# Nanobody mutations against the aspartate carbamoyltransferase regulatory chain

Target, a bacterial aspartate carbamoyltransferase regulatory chain: MTMEGTLEVRAIENGTVIDHIPANSLFKIIKILGLDTETHRITFGMNLESKRMGTKAIIKINERFCQQEEINRIAIVAPMAAVNIIKNYDVVEKRAVEVPETIEGFVRCANPKCITNMEPVRTSFTVIHGDEISLRCKYCEKITHQNSIEITK

Starting nanobody and first reference, numbered sequentially rather than by an antibody scheme: EVQLVESGGGLVQPGGSLTLSCAASGFAVSDNIMAWYRQAPGKKRELVAGILRSGATIYMDSVKGRFTISRDNAKNSVYLQMNSLRAEDTAVYYCATVVSLYNPYRGEPYYRELWGQGTLVTVSS

Computed backbone of the complex, before any changes:
Amino acid sequence: MTMEGTLEVRAIENGTVIDHIPANSLFKIIKILGLDTETHRITFGMNLESKRMGTKAIIKINERFCQQEEINRIAIVAPMAAVNIIKNYDVVEKRAVEVPETIEGFVRCANPKCITNMEPVRTSFTVIHGDEISLRCKYCEKITHQNSIEITK
Amino acid sequence: EVQLVESGGGLVQPGGSLTLSCAASGFAVSDNIMAWYRQAPGKKRELVAGILRSGATIYMDSVKGRFTISRDNAKNSVYLQMNSLRAEDTAVYYCATVVSLYNPYRGEPYYRELWGQGTLVTVSS
Repeated sequence: MTMEGTLEVRAIENGTVIDHIPANSLFKIIKILGLDTETHRITFGMNLESKRMGTKAIIKINERFCQQEEINRIAIVAPMAAVNIIKNYDVVEKRAVEVPETIEGFVRCANPKCITNMEPVRTSFTVIHGDEISLRCKYCEKITHQNSIEITK
Repeated sequence: EVQLVESGGGLVQPGGSLTLSCAASGFAVSDNIMAWYRQAPGKKRELVAGILRSGATIYMDSVKGRFTISRDNAKNSVYLQMNSLRAEDTAVYYCATVVSLYNPYRGEPYYRELWGQGTLVTVSS
């Protein structure tokens, strides 16, 4: 792991920097953002030390600004993450991601017998806050723990 | 149905080399990000190396220049070539990915983490 991510938070001229990513969520975020086939310039920092989470990852994306829908999905897999919008080498917008009380539509229910997996019914969950988040399905009441959350596209 | 199986771990002396293999079934390695993680006793799991669908690679600093991740699409496998091994490289190594799965009732894909069972690498005199 380089120190590049820490020393170069403002290294990109325009784009998005996603910081405070848990290591086990890095590839989910890459998939959510479609970066795995990416033509934009991307820099990753991995296994950086963080007082909040022990180790973290950082993603720098040149010339791309994350949309609100993408930020909402990042919040679910990385609730401690920070999204920074960079323009002209300056942070112009800084968002801590926030997990809402209710999540609808973009998380699959883990119960294969849930109506949302058997019919075209939108998923809906109540968020249970704690050291890690958990989701209670509003239809079948199955609880999905944070590390088992499956995001839909 | 979808599966990752690691092999190639073992005991090796400091300065030695070892090649880890990860065979995938149920999906194509060329269609997914593929990664190697490791976990030493009493430590958190850490990302060692990754290879994107584009072929771009990433490495943790302590292995850069010593480890090489590669994939062979014909064999549907990913490899980690480990050279100049050190005692601190001792860990259980895991192959991992995030697969896209299809929900026929919703008409859209969802993402699932997939992990192998792990293969132990011990670097000791």

All structures and outcomes here are computed predictions, and none has been confirmed by experiment.

## 1. L52K

Q: What does L52K in the nanobody's CDR2 do?

A: Predicted affinity is essentially unchanged, so the reference stays. L52 rests against target F44. Lysine keeps that contact and adds a hydrogen bond to the backbone of target E38. Its long hydrocarbon stem may stand in for leucine, but the new bond brings no net benefit.

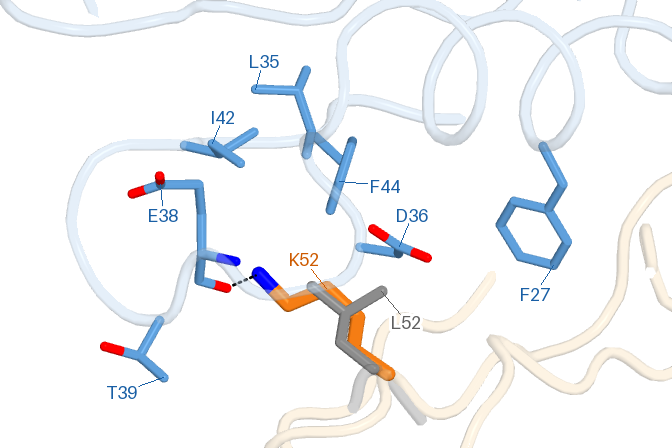
L52K with target D36, E38 and F44, showing the old side chain in gray, the new one in orange and target residues in blue. Throughout, dashed lines are the polar contacts of just the one model drawn; the text follows the consensus of the predictions, so the two can differ.

## 2. Y105I

Q: How does Y105I in CDR3 fare?

A: Predicted affinity rises, and this design becomes the reference. Y105 lies against target N117 and M118, whereas isoleucine meets M118 and E119. A compact aliphatic group may fit better beside the methionine. Elsewhere, binder K44 gains packing with target M53, and binder N103 loses its hydrogen bond to target N117.

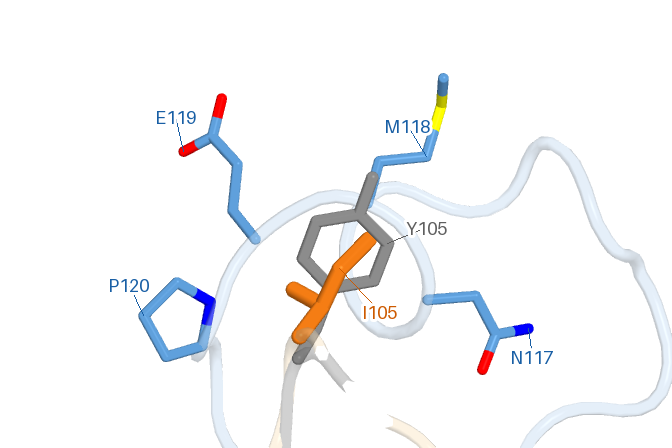
Y105I with target N117, M118, E119 and P120.

## 3. Y111R

Q: With Y105I in place, what follows from Y111R in CDR3?

A: The design is a far poorer predicted binder and is dropped. Y111 contacts target K31, I32, I151 and K153, and its backbone hydrogen-bonds to that of I151. With arginine, the complex cannot be modelled reliably. A positive charge probably suits this patch of lysines and isoleucines much less than an aromatic ring does.

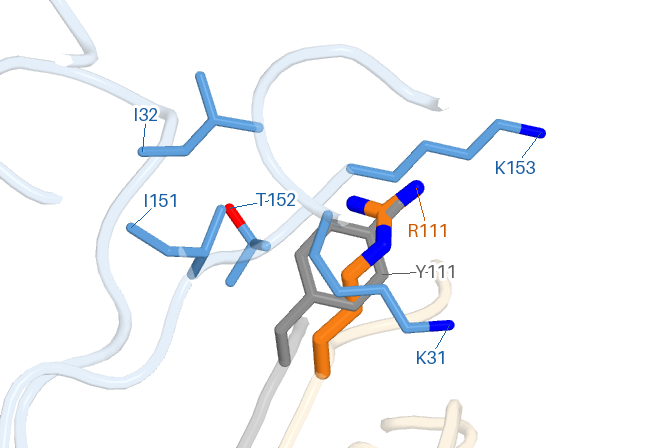
Y111R with target K31, I32, I151 and K153.

## 4. R53G

Q: What is the effect of R53G in CDR2?

A: Predicted affinity falls sharply, so R53 stays. Arginine lies against target D36 and T37, holding D36 through both a salt bridge and a hydrogen bond between backbones. Glycine makes no consistent contact and the nanobody docks differently, which suggests that R53 anchors this loop.

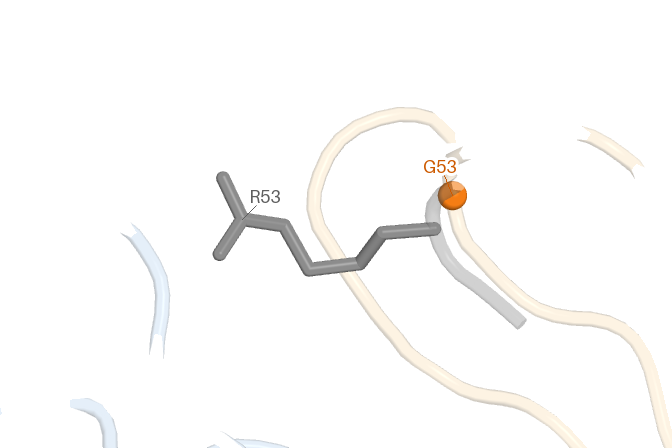
R53G with the old binder laid onto the new pose, where no target residue is near enough to draw.

## 5. Y110S

Q: How does Y110S in CDR3 compare with the reference?

A: It is expected to reduce affinity and is not kept. Y110 covers target R108, E150 and T152. Serine still touches the last two and hydrogen-bonds to E150, but no longer reaches R108. Binder K44 also loses its packing with target M53. The new bond apparently cannot replace the ring's broad surface.

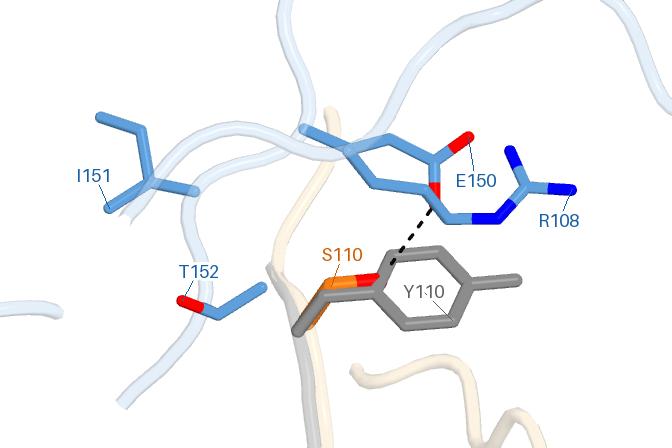
Y110S with target R108, E150 and T152.

## 6. A35F

Q: What happens with A35F in CDR1?

A: This mutation is expected to hurt greatly, and the reference stands. A35 touches only target F27, while phenylalanine reaches L26, F27 and I30 along that helix. Binder A96, E113 and W115 also come against F27, as binder K44 stops packing with target M53. The added contacts do not explain the loss, though the ring may crowd a snug site.

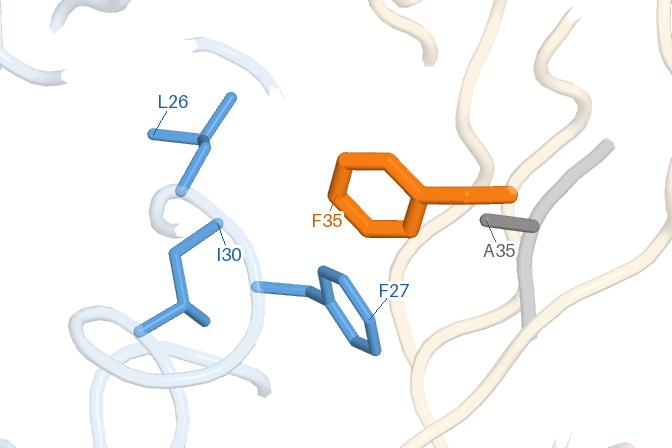
A35F with target L26, F27 and I30.

## 7. L52R

Q: What does L52R in CDR2 do to predicted affinity?

A: It falls, so leucine remains. In this reference, L52 only grazes target F27 and D36. Arginine settles against target I42 and F44, while packing between binder K44 and target M53 disappears. Since lysine was tolerated earlier, charge alone is an unlikely cause, and arginine's broader tip may be harder to accommodate.

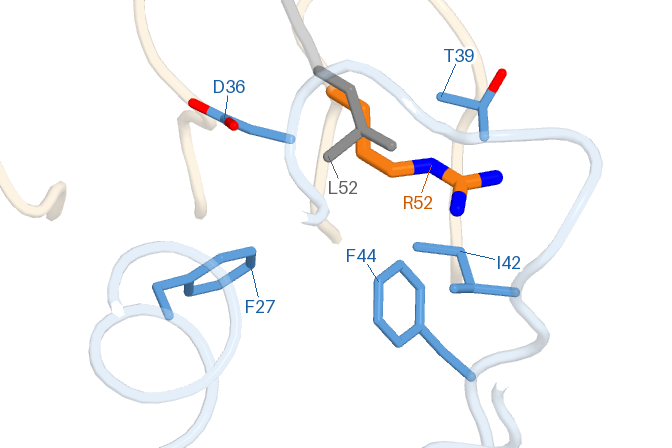
L52R with target F27, D36, I42 and F44.

## 8. Y110W

Q: How does the design respond to Y110W in CDR3?

A: Predicted affinity drops steeply, and the mutation is set aside. Tyrosine spans target R108, E150 and T152, but the tryptophan design yields no dependable binding geometry. The larger ring may fit badly, although there are no new contacts to check this against.

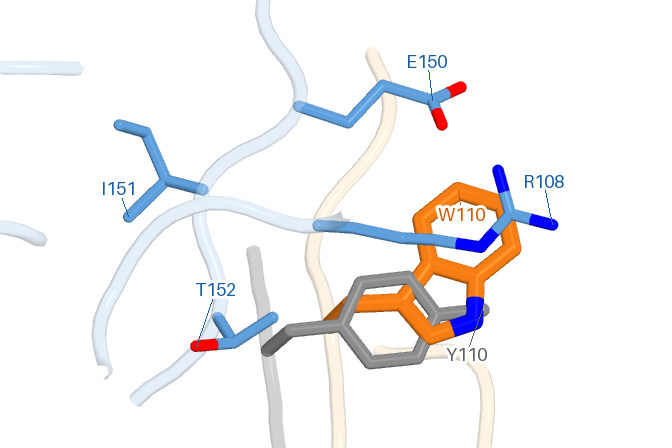
Y110W with target R108, E150, I151 and T152.

## 9. I33Y

Q: What comes of I33Y in CDR1?

A: The result is a much poorer predicted binder, leaving the reference unchanged. I33 nestles against target F27, I30 and D36, while tyrosine retains only F27. A branched aliphatic side chain seems to match this surface better than a long, flat ring.

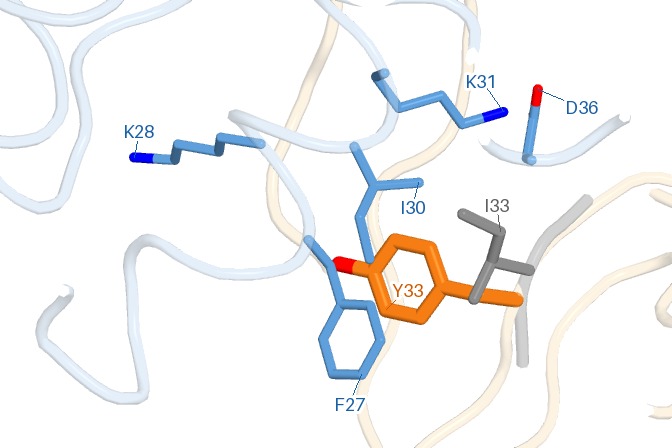
I33Y with target F27, I30 and D36.

## 10. R53Y

Q: How does R53Y in CDR2 fare?

A: It is expected to reduce affinity greatly and is not carried forward. R53 engages target D36 and T37, whereas the tyrosine design cannot be placed on the target with confidence. Neither glycine nor tyrosine can form the salt bridge to D36, so the positive charge probably matters more than bulk.

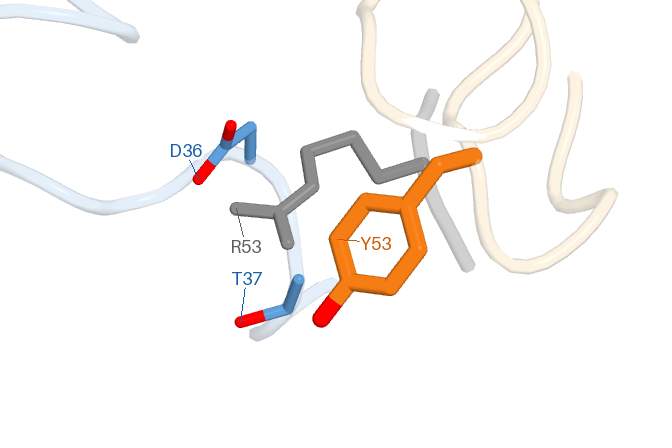
R53Y laid onto the earlier design's pose, with target D36 and T37.

## 11. V98L

Q: What is the effect of V98L in CDR3?

A: This design is a far better predicted binder and becomes the reference. V98 touches target K28 and K31, while leucine meets F27 and K28. Its extra reach plausibly improves hydrophobic packing around F27. CDR2 may contribute too, since binder L52 now packs against target D36 and binder S54 pairs with it backbone to backbone. The gain comes even though binder R53 nears the like charge of target K31 and binder K44 loses packing with target M53.

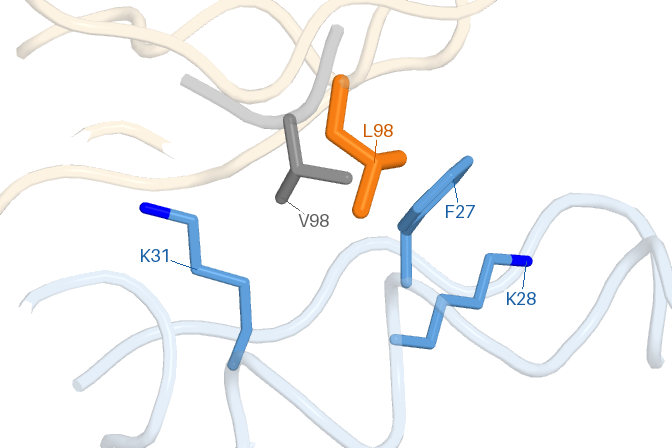
V98L with target F27, K28 and K31.

## 12. R112K

Q: On the Y105I+V98L reference, what does R112K in CDR3 do?

A: Predicted affinity holds about level, and R112 is retained. Arginine forms a salt bridge with target E150 but sits near the positive target R108. Lysine still touches E150, with neither the bridge nor the close like charge, so the lost attraction and relieved repulsion may cancel.

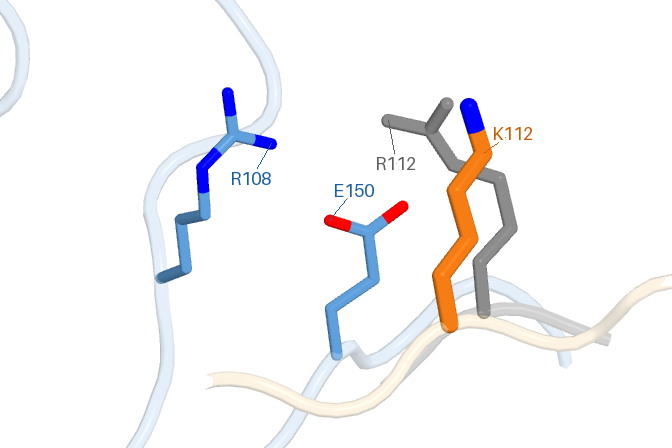
R112K with target R108 and E150.

## 13. P109A

Q: What follows from P109A in CDR3?

A: It is expected neither to help nor to hurt appreciably, so the reference stays. P109 only brushes target T152 and K153. Alanine rests against K153, and their backbones hydrogen-bond. Losses elsewhere may offset this: binder S54 gives up its bond to the backbone of target E38, and binder Y111 its packing with target I151.

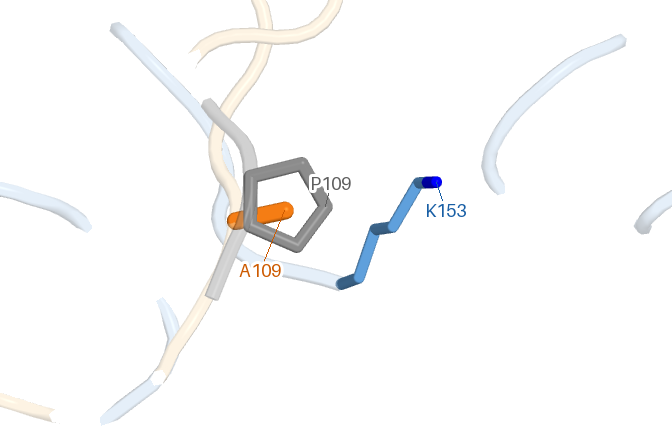
P109A with target K153.

## 14. Y110W

Q: How does Y110W in CDR3 fare now that V98L is present?

A: It is a poorer predicted binder than the reference, so tyrosine stays, though the drop is smaller than before. Y110 contacts target R108 and E150, and tryptophan keeps both while adding T152. Binder L98 also gains target K31. However, binder E108 loses target T152, and binder S54 loses its contacts with target T37 and E38. The larger ring may gain locally at the expense of fit elsewhere.

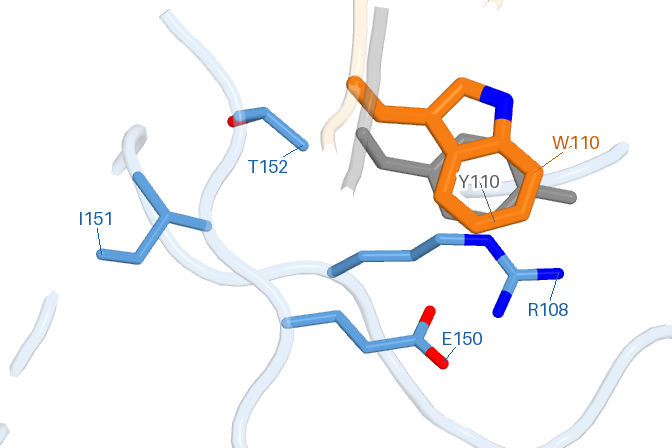
Y110W with target R108, E150, I151 and T152.

## 15. G50R

Q: What happens with G50R in CDR2?

A: Predicted affinity falls a long way, and glycine is kept. G50 makes only glancing contact with target F27, and no trustworthy complex emerges with arginine. There is probably no room for a long, charged side chain beside this hydrophobic ring.

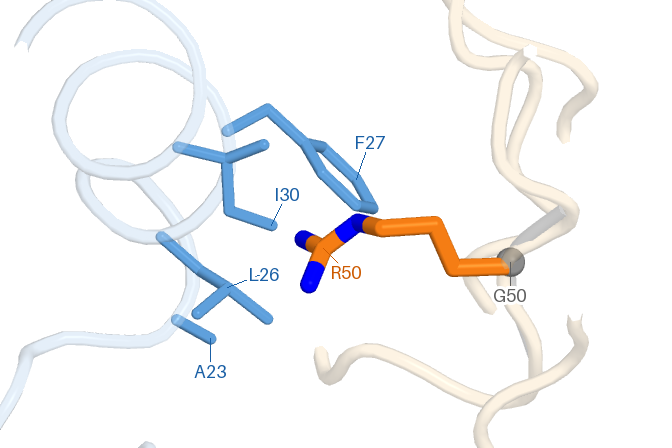
G50R laid onto the earlier design's pose, with target A23, L26, F27 and I30.

## The final design

The best design is Y105I+V98L, a far better predicted binder than the start. Its interface is modelled with moderate confidence.

Final sequence: EVQLVESGGGLVQPGGSLTLSCAASGFAVSDNIMAWYRQAPGKKRELVAGILRSGATIYMDSVKGRFTISRDNAKNSVYLQMNSLRAEDTAVYYCATLVSLYNPIRGEPYYRELWGQGTLVTVSS

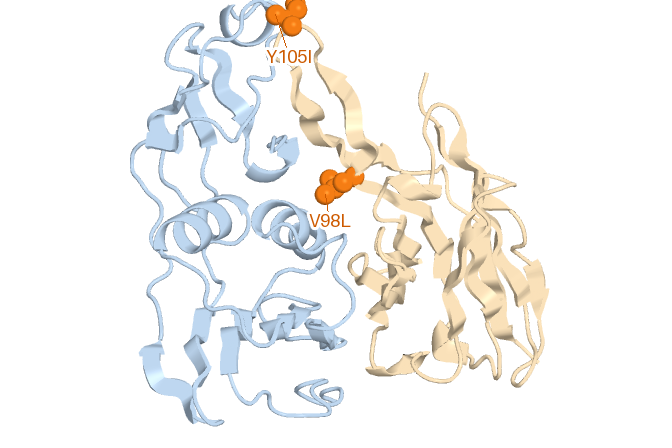
The final complex, with the target in pale blue, the nanobody in pale orange and the side chains from Y105I+V98L as orange spheres.

## What this target wants from a binder

The predictions favor closely fitted aliphatic side chains around target F27, supplied by binder I33, A35, L47 and L98. Binder L52 and I58 extend this hydrophobic cover over target F44. At binder position 105, isoleucine is preferred to tyrosine beside target M118.

They also favor arginine at binder position 53, paired with target D36 and supported by backbone hydrogen bonds from binder S54. Tyrosine does best among the residues tried at binder positions 110 and 111, against target E150 and I151 respectively. Salt bridges join binder E113 to target K28 and binder R112 to target E150, although the latter appears dispensable.

Lysine at binder position 52 or 112 and alanine at 109 are predicted to be tolerated. The predictions argue against bulky replacements at binder positions 33, 35 and 50, losing the charge at 53, arginine at 52 or 111, and either shrinking or enlarging Y110. Extra contacts alone do not ensure higher predicted affinity.